# Substitutions in a nanobody modelled against an Ignavibacteria T9SS C-terminal target domain

The nanobody covered a patch of β-strands and an adjoining loop on a T9SS C-terminal target domain-containing protein from Ignavibacteria. The strands presented aromatic and aliphatic side chains alongside lysines and other polar residues, while the loop carried an aspartate, a pair of isoleucines and a glycine. All structures and binding outcomes described here were computed rather than measured.

Target sequence, possibly one domain of the protein: MNSIFQWFEGGLAVDDENSFAVNDYKLSQNYPNPFNPVTVISYQVPVKGFITLKVYDIIGREVQTLVNEEKAAGKYEIHFDASSLSSGVYFYKILSENYSDIKKMVFLK

Starting nanobody sequence: EVQLVESGGGLVQAGGSLRLSCVASGITDRLPFMAWYRQPPGNERDWVATIVDDLTFYADSVKGRFTVSRDNAKNTLYLQMNSLEPEDTATYYCWDLLYDIWGQGTLVTVSS

Residues are numbered sequentially along each chain, not by an antibody convention. Initially, binder Tyr37 and Thr50 hydrogen-bonded to the target backbone at Ile59 and Ile58, respectively, while binder Trp47 and Trp95 rested against the same loop. Binder Phe33 and Phe57 spanned loop and strands, and binder Pro32, Val52, Leu55, Leu97 and Leu98 lay over the strands.

Each variant was made from, and compared with, the best nanobody so far, termed the working design.

## 1. p.Phe57Tyr

The CDR2 substitution p.Phe57Tyr was predicted to be neutral and was not kept. Binder Phe57 had contacted target Ile58 and Val89, whereas tyrosine contacted only Ile58. Neither the added hydroxyl nor the lost contact carried an evident cost.

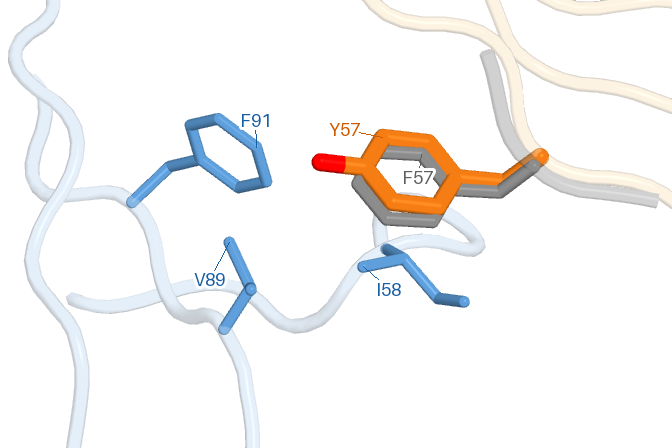
Binder p.Phe57Tyr with target Ile58, Val89 and Phe91; close-ups show the old side chain in gray, the new in orange and target residues in blue. Here and below, any dashes link polar atoms that lie close in one sampled model; the text goes by what most predictions agree on, which may be fewer bonds.

## 2. p.Val52Ile/p.Phe57Val/p.Leu98Asn

The variant p.Val52Ile/p.Phe57Val/p.Leu98Asn was predicted to bind far worse and was discarded. In CDR2, Val52 had met target Phe91, and Phe57 target Ile58 and Val89; in CDR3, Leu98 had met target Ser100 and Ile102. The variant could not be placed reliably on the target, so its contacts were unknown, and no single substitution could be blamed.

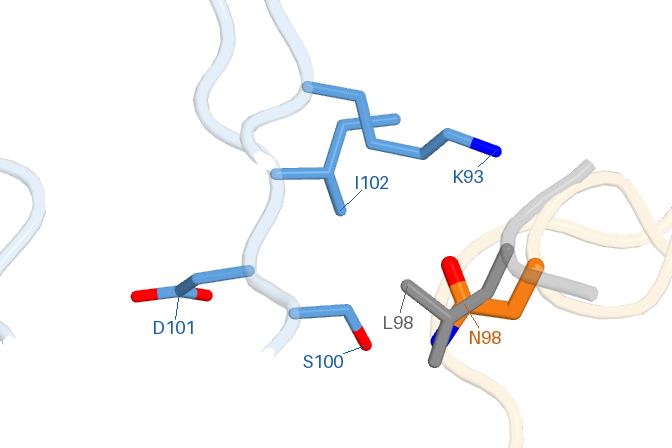
Binder p.Leu98Asn with target Lys93, Ser100, Asp101 and Ile102.

## 3. p.Asp29Ser

Predicted binding was essentially unchanged by p.Asp29Ser, which was not adopted. Neither residue at this CDR1 position engaged the target persistently, which probably explains why removing the negative charge mattered little.

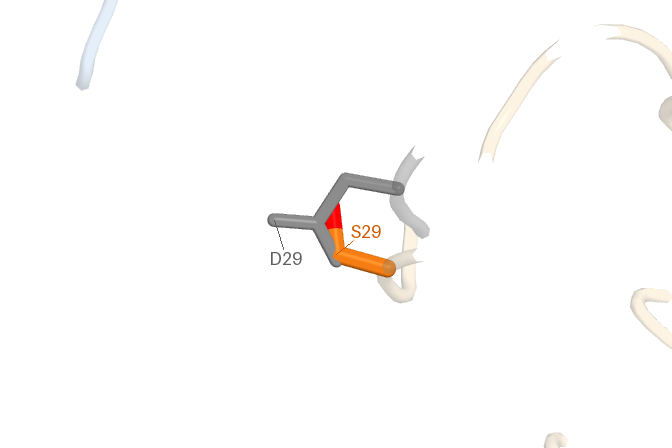
Binder p.Asp29Ser, with no target residue near enough to be drawn.

## 4. p.Thr50Val

With p.Thr50Val, the modelled interface deteriorated sharply, and threonine stayed. In CDR2, Thr50 had hydrogen-bonded to the backbone of target Ile58; valine instead leaned against target Ile59. Valine has nearly the shape of threonine but carries a methyl in place of the hydroxyl, suggesting that nonpolar contact could not replace the bond to the loop.

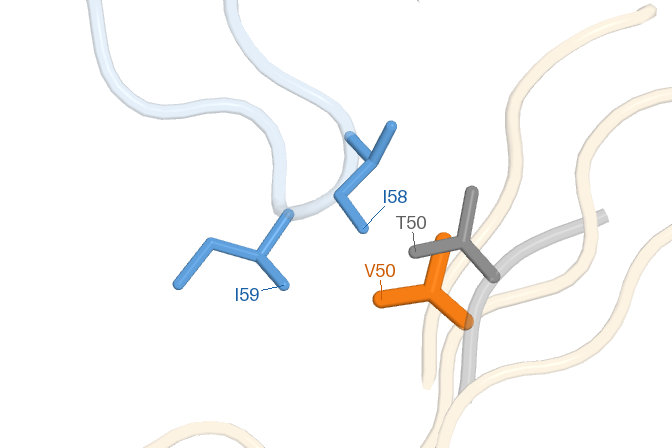
Binder p.Thr50Val beside target Ile58 and Ile59.

## 5. p.Phe57Ser

The substitution p.Phe57Ser was predicted to be deleterious and was dropped. Where the binder's ring had covered target Ile58 and Val89, serine only grazed Ile58. Binder Leu55 also exchanged target Lys104 for Val89. A small polar side chain probably left the hydrophobic Ile58 too exposed.

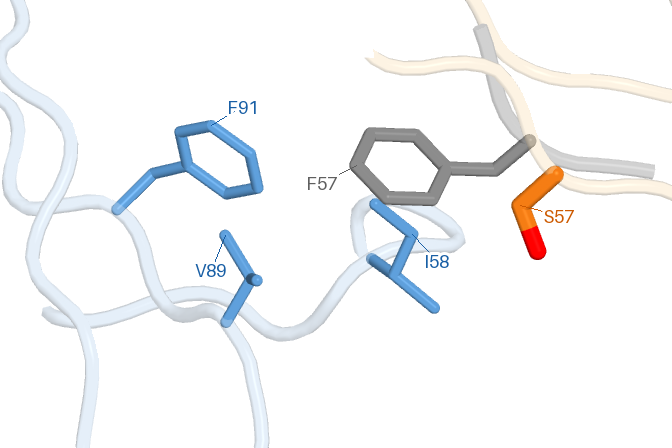
Binder p.Phe57Ser with target Ile58, Val89 and Phe91.

## 6. p.Thr50Val/p.Val52Leu/p.Leu98Ile

Much worse binding was predicted for p.Thr50Val/p.Val52Leu/p.Leu98Ile, leaving the working design unchanged. The original residues had supplied the bond to target Ile58 and contacts with target Phe91, Ser100 and Ile102, but the variant gave no dependable binding geometry. Since p.Thr50Val alone had been strongly deleterious in the model, it may have sufficed here; the effects of the other substitutions remained unresolved.

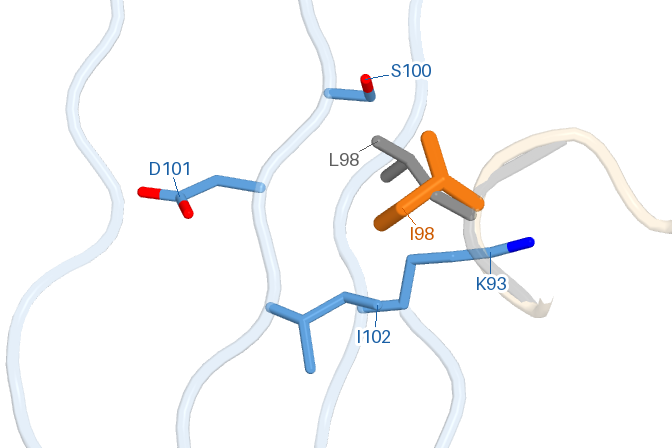
Binder p.Leu98Ile, superimposed on the earlier design's pose, with target Lys93, Ser100, Asp101 and Ile102.

## 7. p.Leu98Asn

On its own, p.Leu98Asn was predicted to be beneficial, and it entered the working design. Binder Leu98 had lain against target Ser100 and Ile102, whereas asparagine hydrogen-bonded to target Lys93. An amide is a plausible partner for lysine, although the surroundings also changed. Binder Phe57 gained target Phe91, binder Phe33 lost target Ile58, and binder Leu97 lost both its backbone bond to target Lys93 and its contact with Ile102. The benefit may therefore have reflected the whole rearrangement.

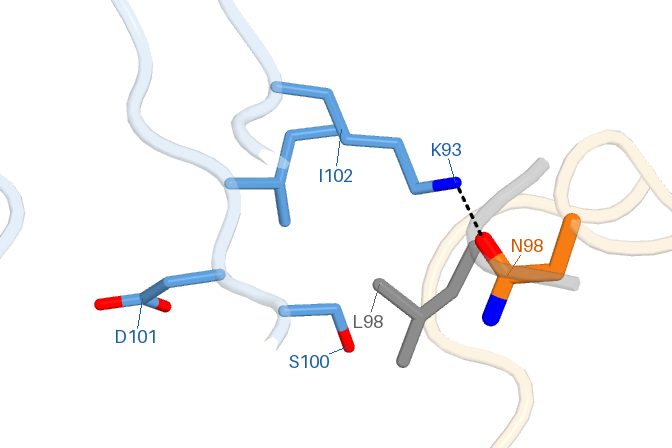
Binder p.Leu98Asn beside target Lys93, Ser100, Asp101 and Ile102.

## 8. p.Val52Phe

With p.Val52Phe, the modelled interface improved, and the substitution was carried forward. Binder Val52 had by now been touching target Phe91 and Ile102; phenylalanine kept these and reached target Lys103. Binder Asn98 also gained a backbone hydrogen bond to target Lys93. The larger ring plausibly covered more of the nonpolar strand surface.

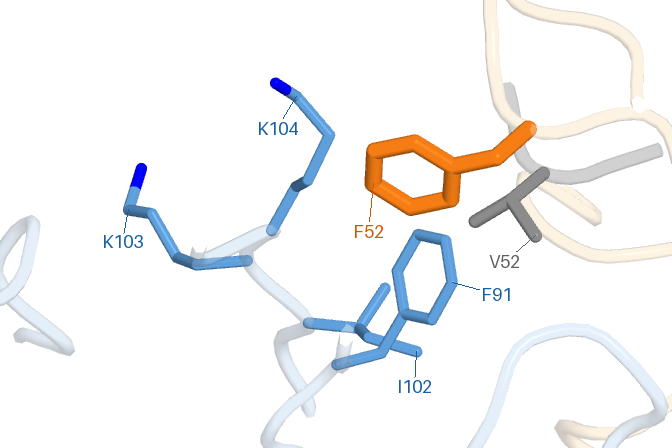
Binder p.Val52Phe with target Phe91, Ile102, Lys103 and Lys104.

## 9. p.Asn98Leu/p.Tyr99Phe/p.Asp100Asn

The CDR3 variant p.Asn98Leu/p.Tyr99Phe/p.Asp100Asn was predicted to bind better and became the working design. Restored binder Leu98 preserved the backbone bond that asparagine had made to target Lys93, and added packing against target Lys93, Ser100, Asp101 and Ile102. Binder Phe99 brushed target Ser100, where tyrosine had made no lasting contact, and binder position 100 remained uninvolved. Binder Leu97 recovered its backbone bond to target Lys93 and its contact with Ile102, which binder Phe33 no longer touched.

Closer seating of CDR3 on the strands may explain the gain, but no substitution could be credited separately. In particular, the result did not show that leucine alone was preferable to asparagine.

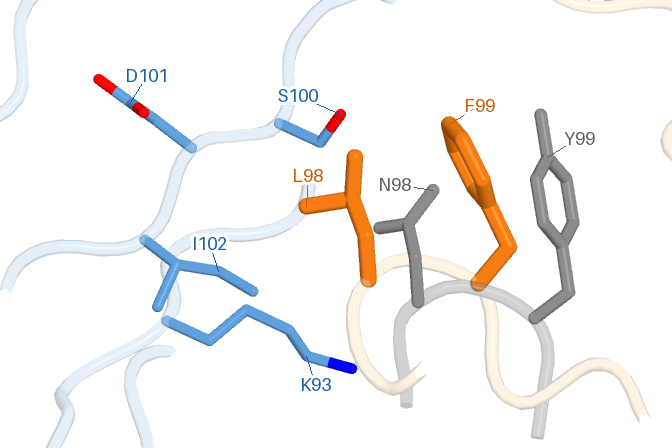
Binder p.Asn98Leu/p.Tyr99Phe with target Lys93, Ser100, Asp101 and Ile102.

## 10. p.Thr50Val

In this background, p.Thr50Val was predicted to be deleterious and was rejected. The bond from binder Thr50 to the backbone of target Ile58 gave way to marginal contact with Ile58 and Ile59. The hydroxyl apparently still mattered after the changes in CDR2 and CDR3.

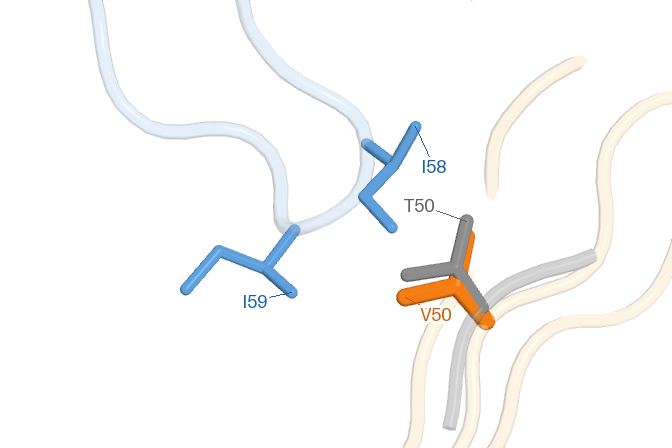
Binder p.Thr50Val with target Ile58 and Ile59.

## 11. p.Phe52Thr

The variant p.Phe52Thr was predicted to bind about as well as the working design, which was retained. Binder Phe52 had spanned target Phe91, Ile102, Lys103 and Lys104, while threonine met only Phe91. However, binder Asp54 formed a salt bridge with target Lys104, and binder Phe33 gained target Ile58 and Ile59. These additions may have offset the loss of the ring.

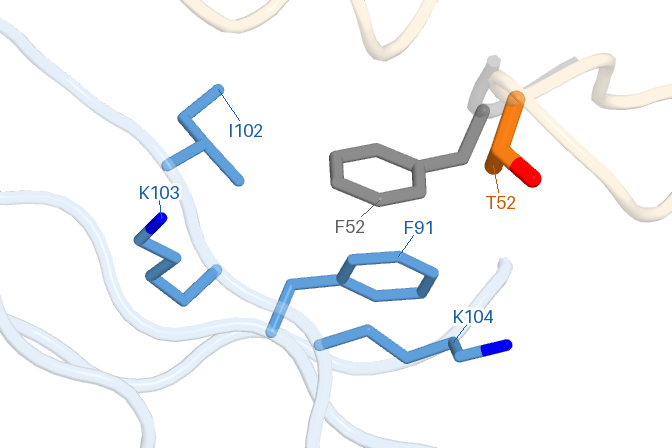
Binder p.Phe52Thr with target Phe91, Ile102, Lys103 and Lys104.

## 12. p.Phe33Tyr

A neutral effect was predicted for p.Phe33Tyr in CDR1, and it was not carried forward. Binder Phe33 had rested on target Gly60 and Phe91. Tyrosine stayed on Phe91 and hydrogen-bonded to the target backbone at Ile58, Ile59 and Gly60. The new bonding may only have repaid the cost of removing a hydroxyl from water.

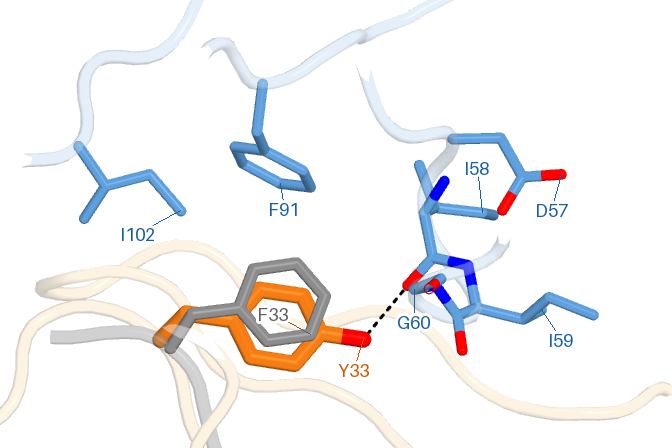
Binder p.Phe33Tyr with target Asp57, Ile58, Ile59, Gly60, Phe91 and Ile102.

## 13. p.Phe57Tyr

In this background, p.Phe57Tyr left predicted binding much the same, and phenylalanine remained. Binder Phe57 had contacted target Ile58, Val89 and Phe91, of which tyrosine retained only Ile58. As in variant 1, the strand contacts of this position appeared dispensable.

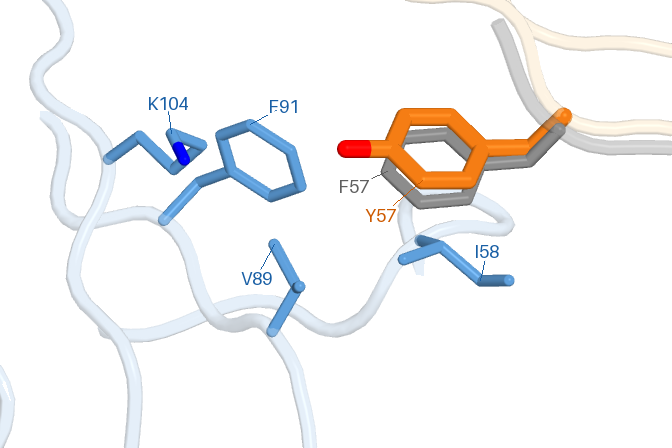
Binder p.Phe57Tyr with target Ile58, Val89, Phe91 and Lys104.

## 14. p.Phe57Pro

The substitution p.Phe57Pro was predicted to be neutral and was not adopted. Proline gave up target Val89 and Phe91 but stayed against Ile58, while binder Leu55 moved from target Lys104 to Val89. The same Leu55 shift had accompanied serine in variant 5, so the more likely distinction was that proline's nonpolar ring still covered Ile58.

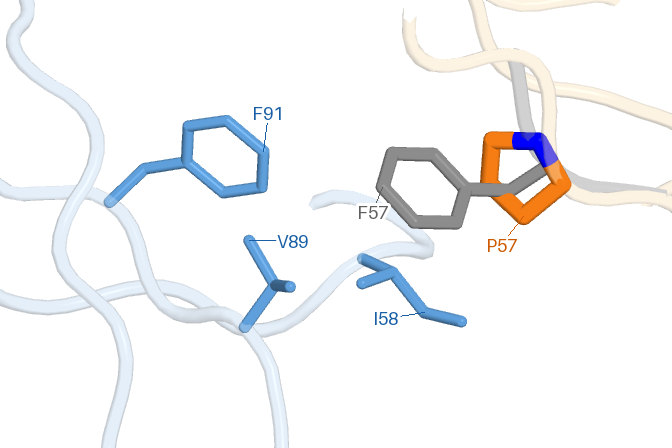
Binder p.Phe57Pro with target Ile58, Val89 and Phe91.

## 15. p.Leu97Trp

The CDR3 variant p.Leu97Trp was predicted to bind far worse and was discarded. Binder Leu97 had fitted against target Tyr56 and Ile102, with its backbone bonded to target Lys93. No trustworthy arrangement of the complex emerged with tryptophan. The indole may have been too bulky, although there were no reliable contacts to confirm this.

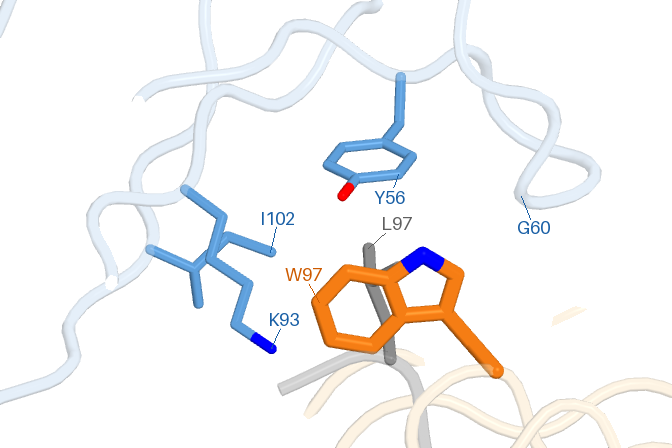
Binder p.Leu97Trp with target Tyr56, Gly60, Lys93 and Ile102.

## 16. p.Phe52Gln

After p.Phe52Gln, the modelled interface deteriorated greatly, so phenylalanine was kept. Glutamine retained target Phe91 but lost Ile102, Lys103 and Lys104. Threonine had lost the same contacts without penalty, so that loss alone was not an explanation. Glutamine brought no compensating contacts elsewhere, and its flexible polar side chain may have suited the aromatic surface poorly.

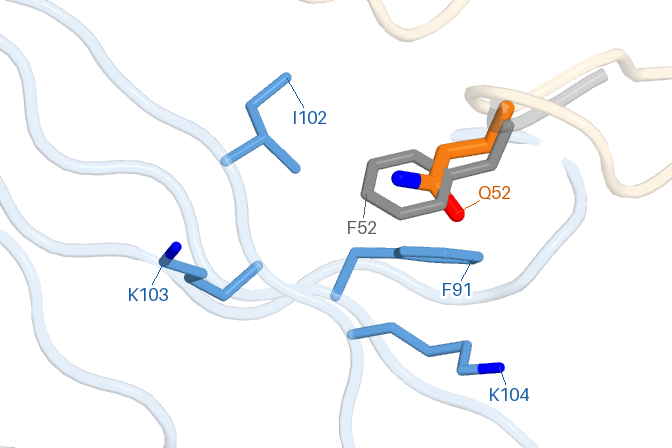
Binder p.Phe52Gln with target Phe91, Ile102, Lys103 and Lys104.

## 17. p.Phe99Trp

Little change in binding was predicted for p.Phe99Trp, and the working design stood. Binder Phe99 had only skimmed target Ser100, whereas tryptophan lay against target Leu95, Tyr99 and Ser100. The contacts did not explain why this extra coverage at the edge of the site brought no gain.

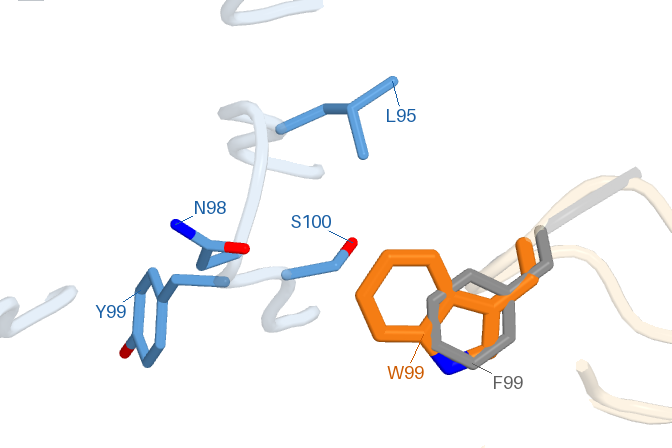
Binder p.Phe99Trp with target Leu95, Asn98, Tyr99 and Ser100.

## 18. p.Phe33Leu/p.Trp95Leu/p.Leu97Phe

The combination p.Phe33Leu/p.Trp95Leu/p.Leu97Phe was predicted to be deleterious and was not kept. Binder positions 33 and 95 both lost target Gly60: Leu33 met target Phe91 and Ile102, while Leu95 had no stable partner. Binder Phe97 kept the backbone bond to target Lys93 but exchanged Tyr56 and Ile102 for Gly60. Binder Phe52 also lost target Ile102, and binder Leu98 its backbone bond to Lys93. Redistributing aromatic bulk seemed to unsettle the fit, but individual effects could not be separated.

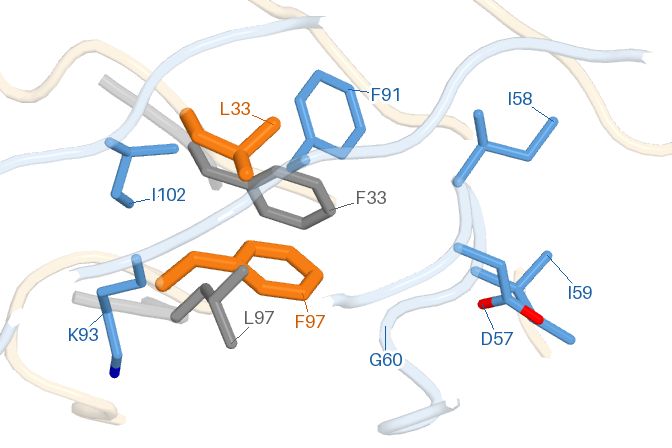
Binder p.Phe33Leu/p.Leu97Phe with target Asp57, Ile58, Ile59, Gly60, Phe91, Lys93 and Ile102.

## Final design and target preferences

Variant 9 was the best design overall. It differed from the start by p.Val52Phe/p.Tyr99Phe/p.Asp100Asn, position 98 having returned to leucine. It was predicted to bind far better than the starting nanobody, with a confidently modelled interface.

Final nanobody sequence: EVQLVESGGGLVQAGGSLRLSCVASGITDRLPFMAWYRQPPGNERDWVATIFDDLTFYADSVKGRFTVSRDNAKNTLYLQMNSLEPEDTATYYCWDLLFNIWGQGTLVTVSS

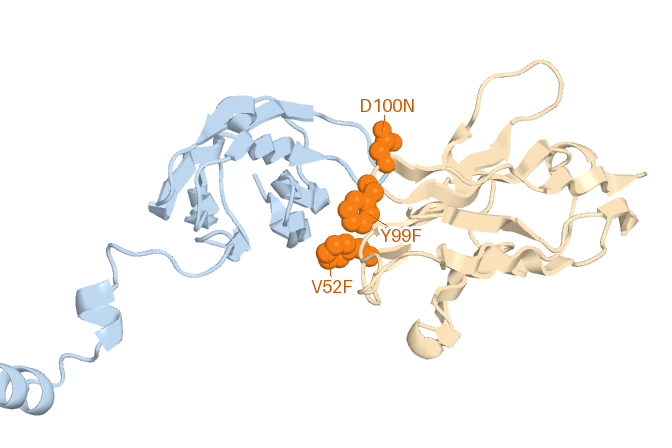
The final complex, with the target in pale blue, the binder in pale orange and side chains differing from the start as orange spheres.

At the target's Ile58–Gly60 loop, the predictions favored backbone hydrogen bonding surrounded by nonpolar cover. Binder Thr50 was the clearest requirement, accompanied by framework Tyr37 and Trp47, which were never varied. Binder Trp95 and either phenylalanine or tyrosine at position 33 also met this loop. Binder position 57 appeared to need a side chain able to cover target Ile58, as phenylalanine, tyrosine and proline did.

On the strands, the predictions favored phenylalanine over valine at binder position 52, facing target Phe91 and Ile102, although threonine served comparably when other contacts formed. In CDR3, they favored Leu97 against target Tyr56 and Ile102, together with hydrogen bonding to target Lys93. Binder position 98 could supply this as asparagine or, alongside Phe99 and Asn100, through the backbone of leucine.

The predictions argued against binder valine at 50, glutamine at 52, serine at 57 and tryptophan at 97, and against the combined exchange of aromatic and aliphatic residues at 33, 95 and 97. Added contacts did not always help, whereas losing the bond to the target Ile58 backbone was consistently predicted to weaken binding.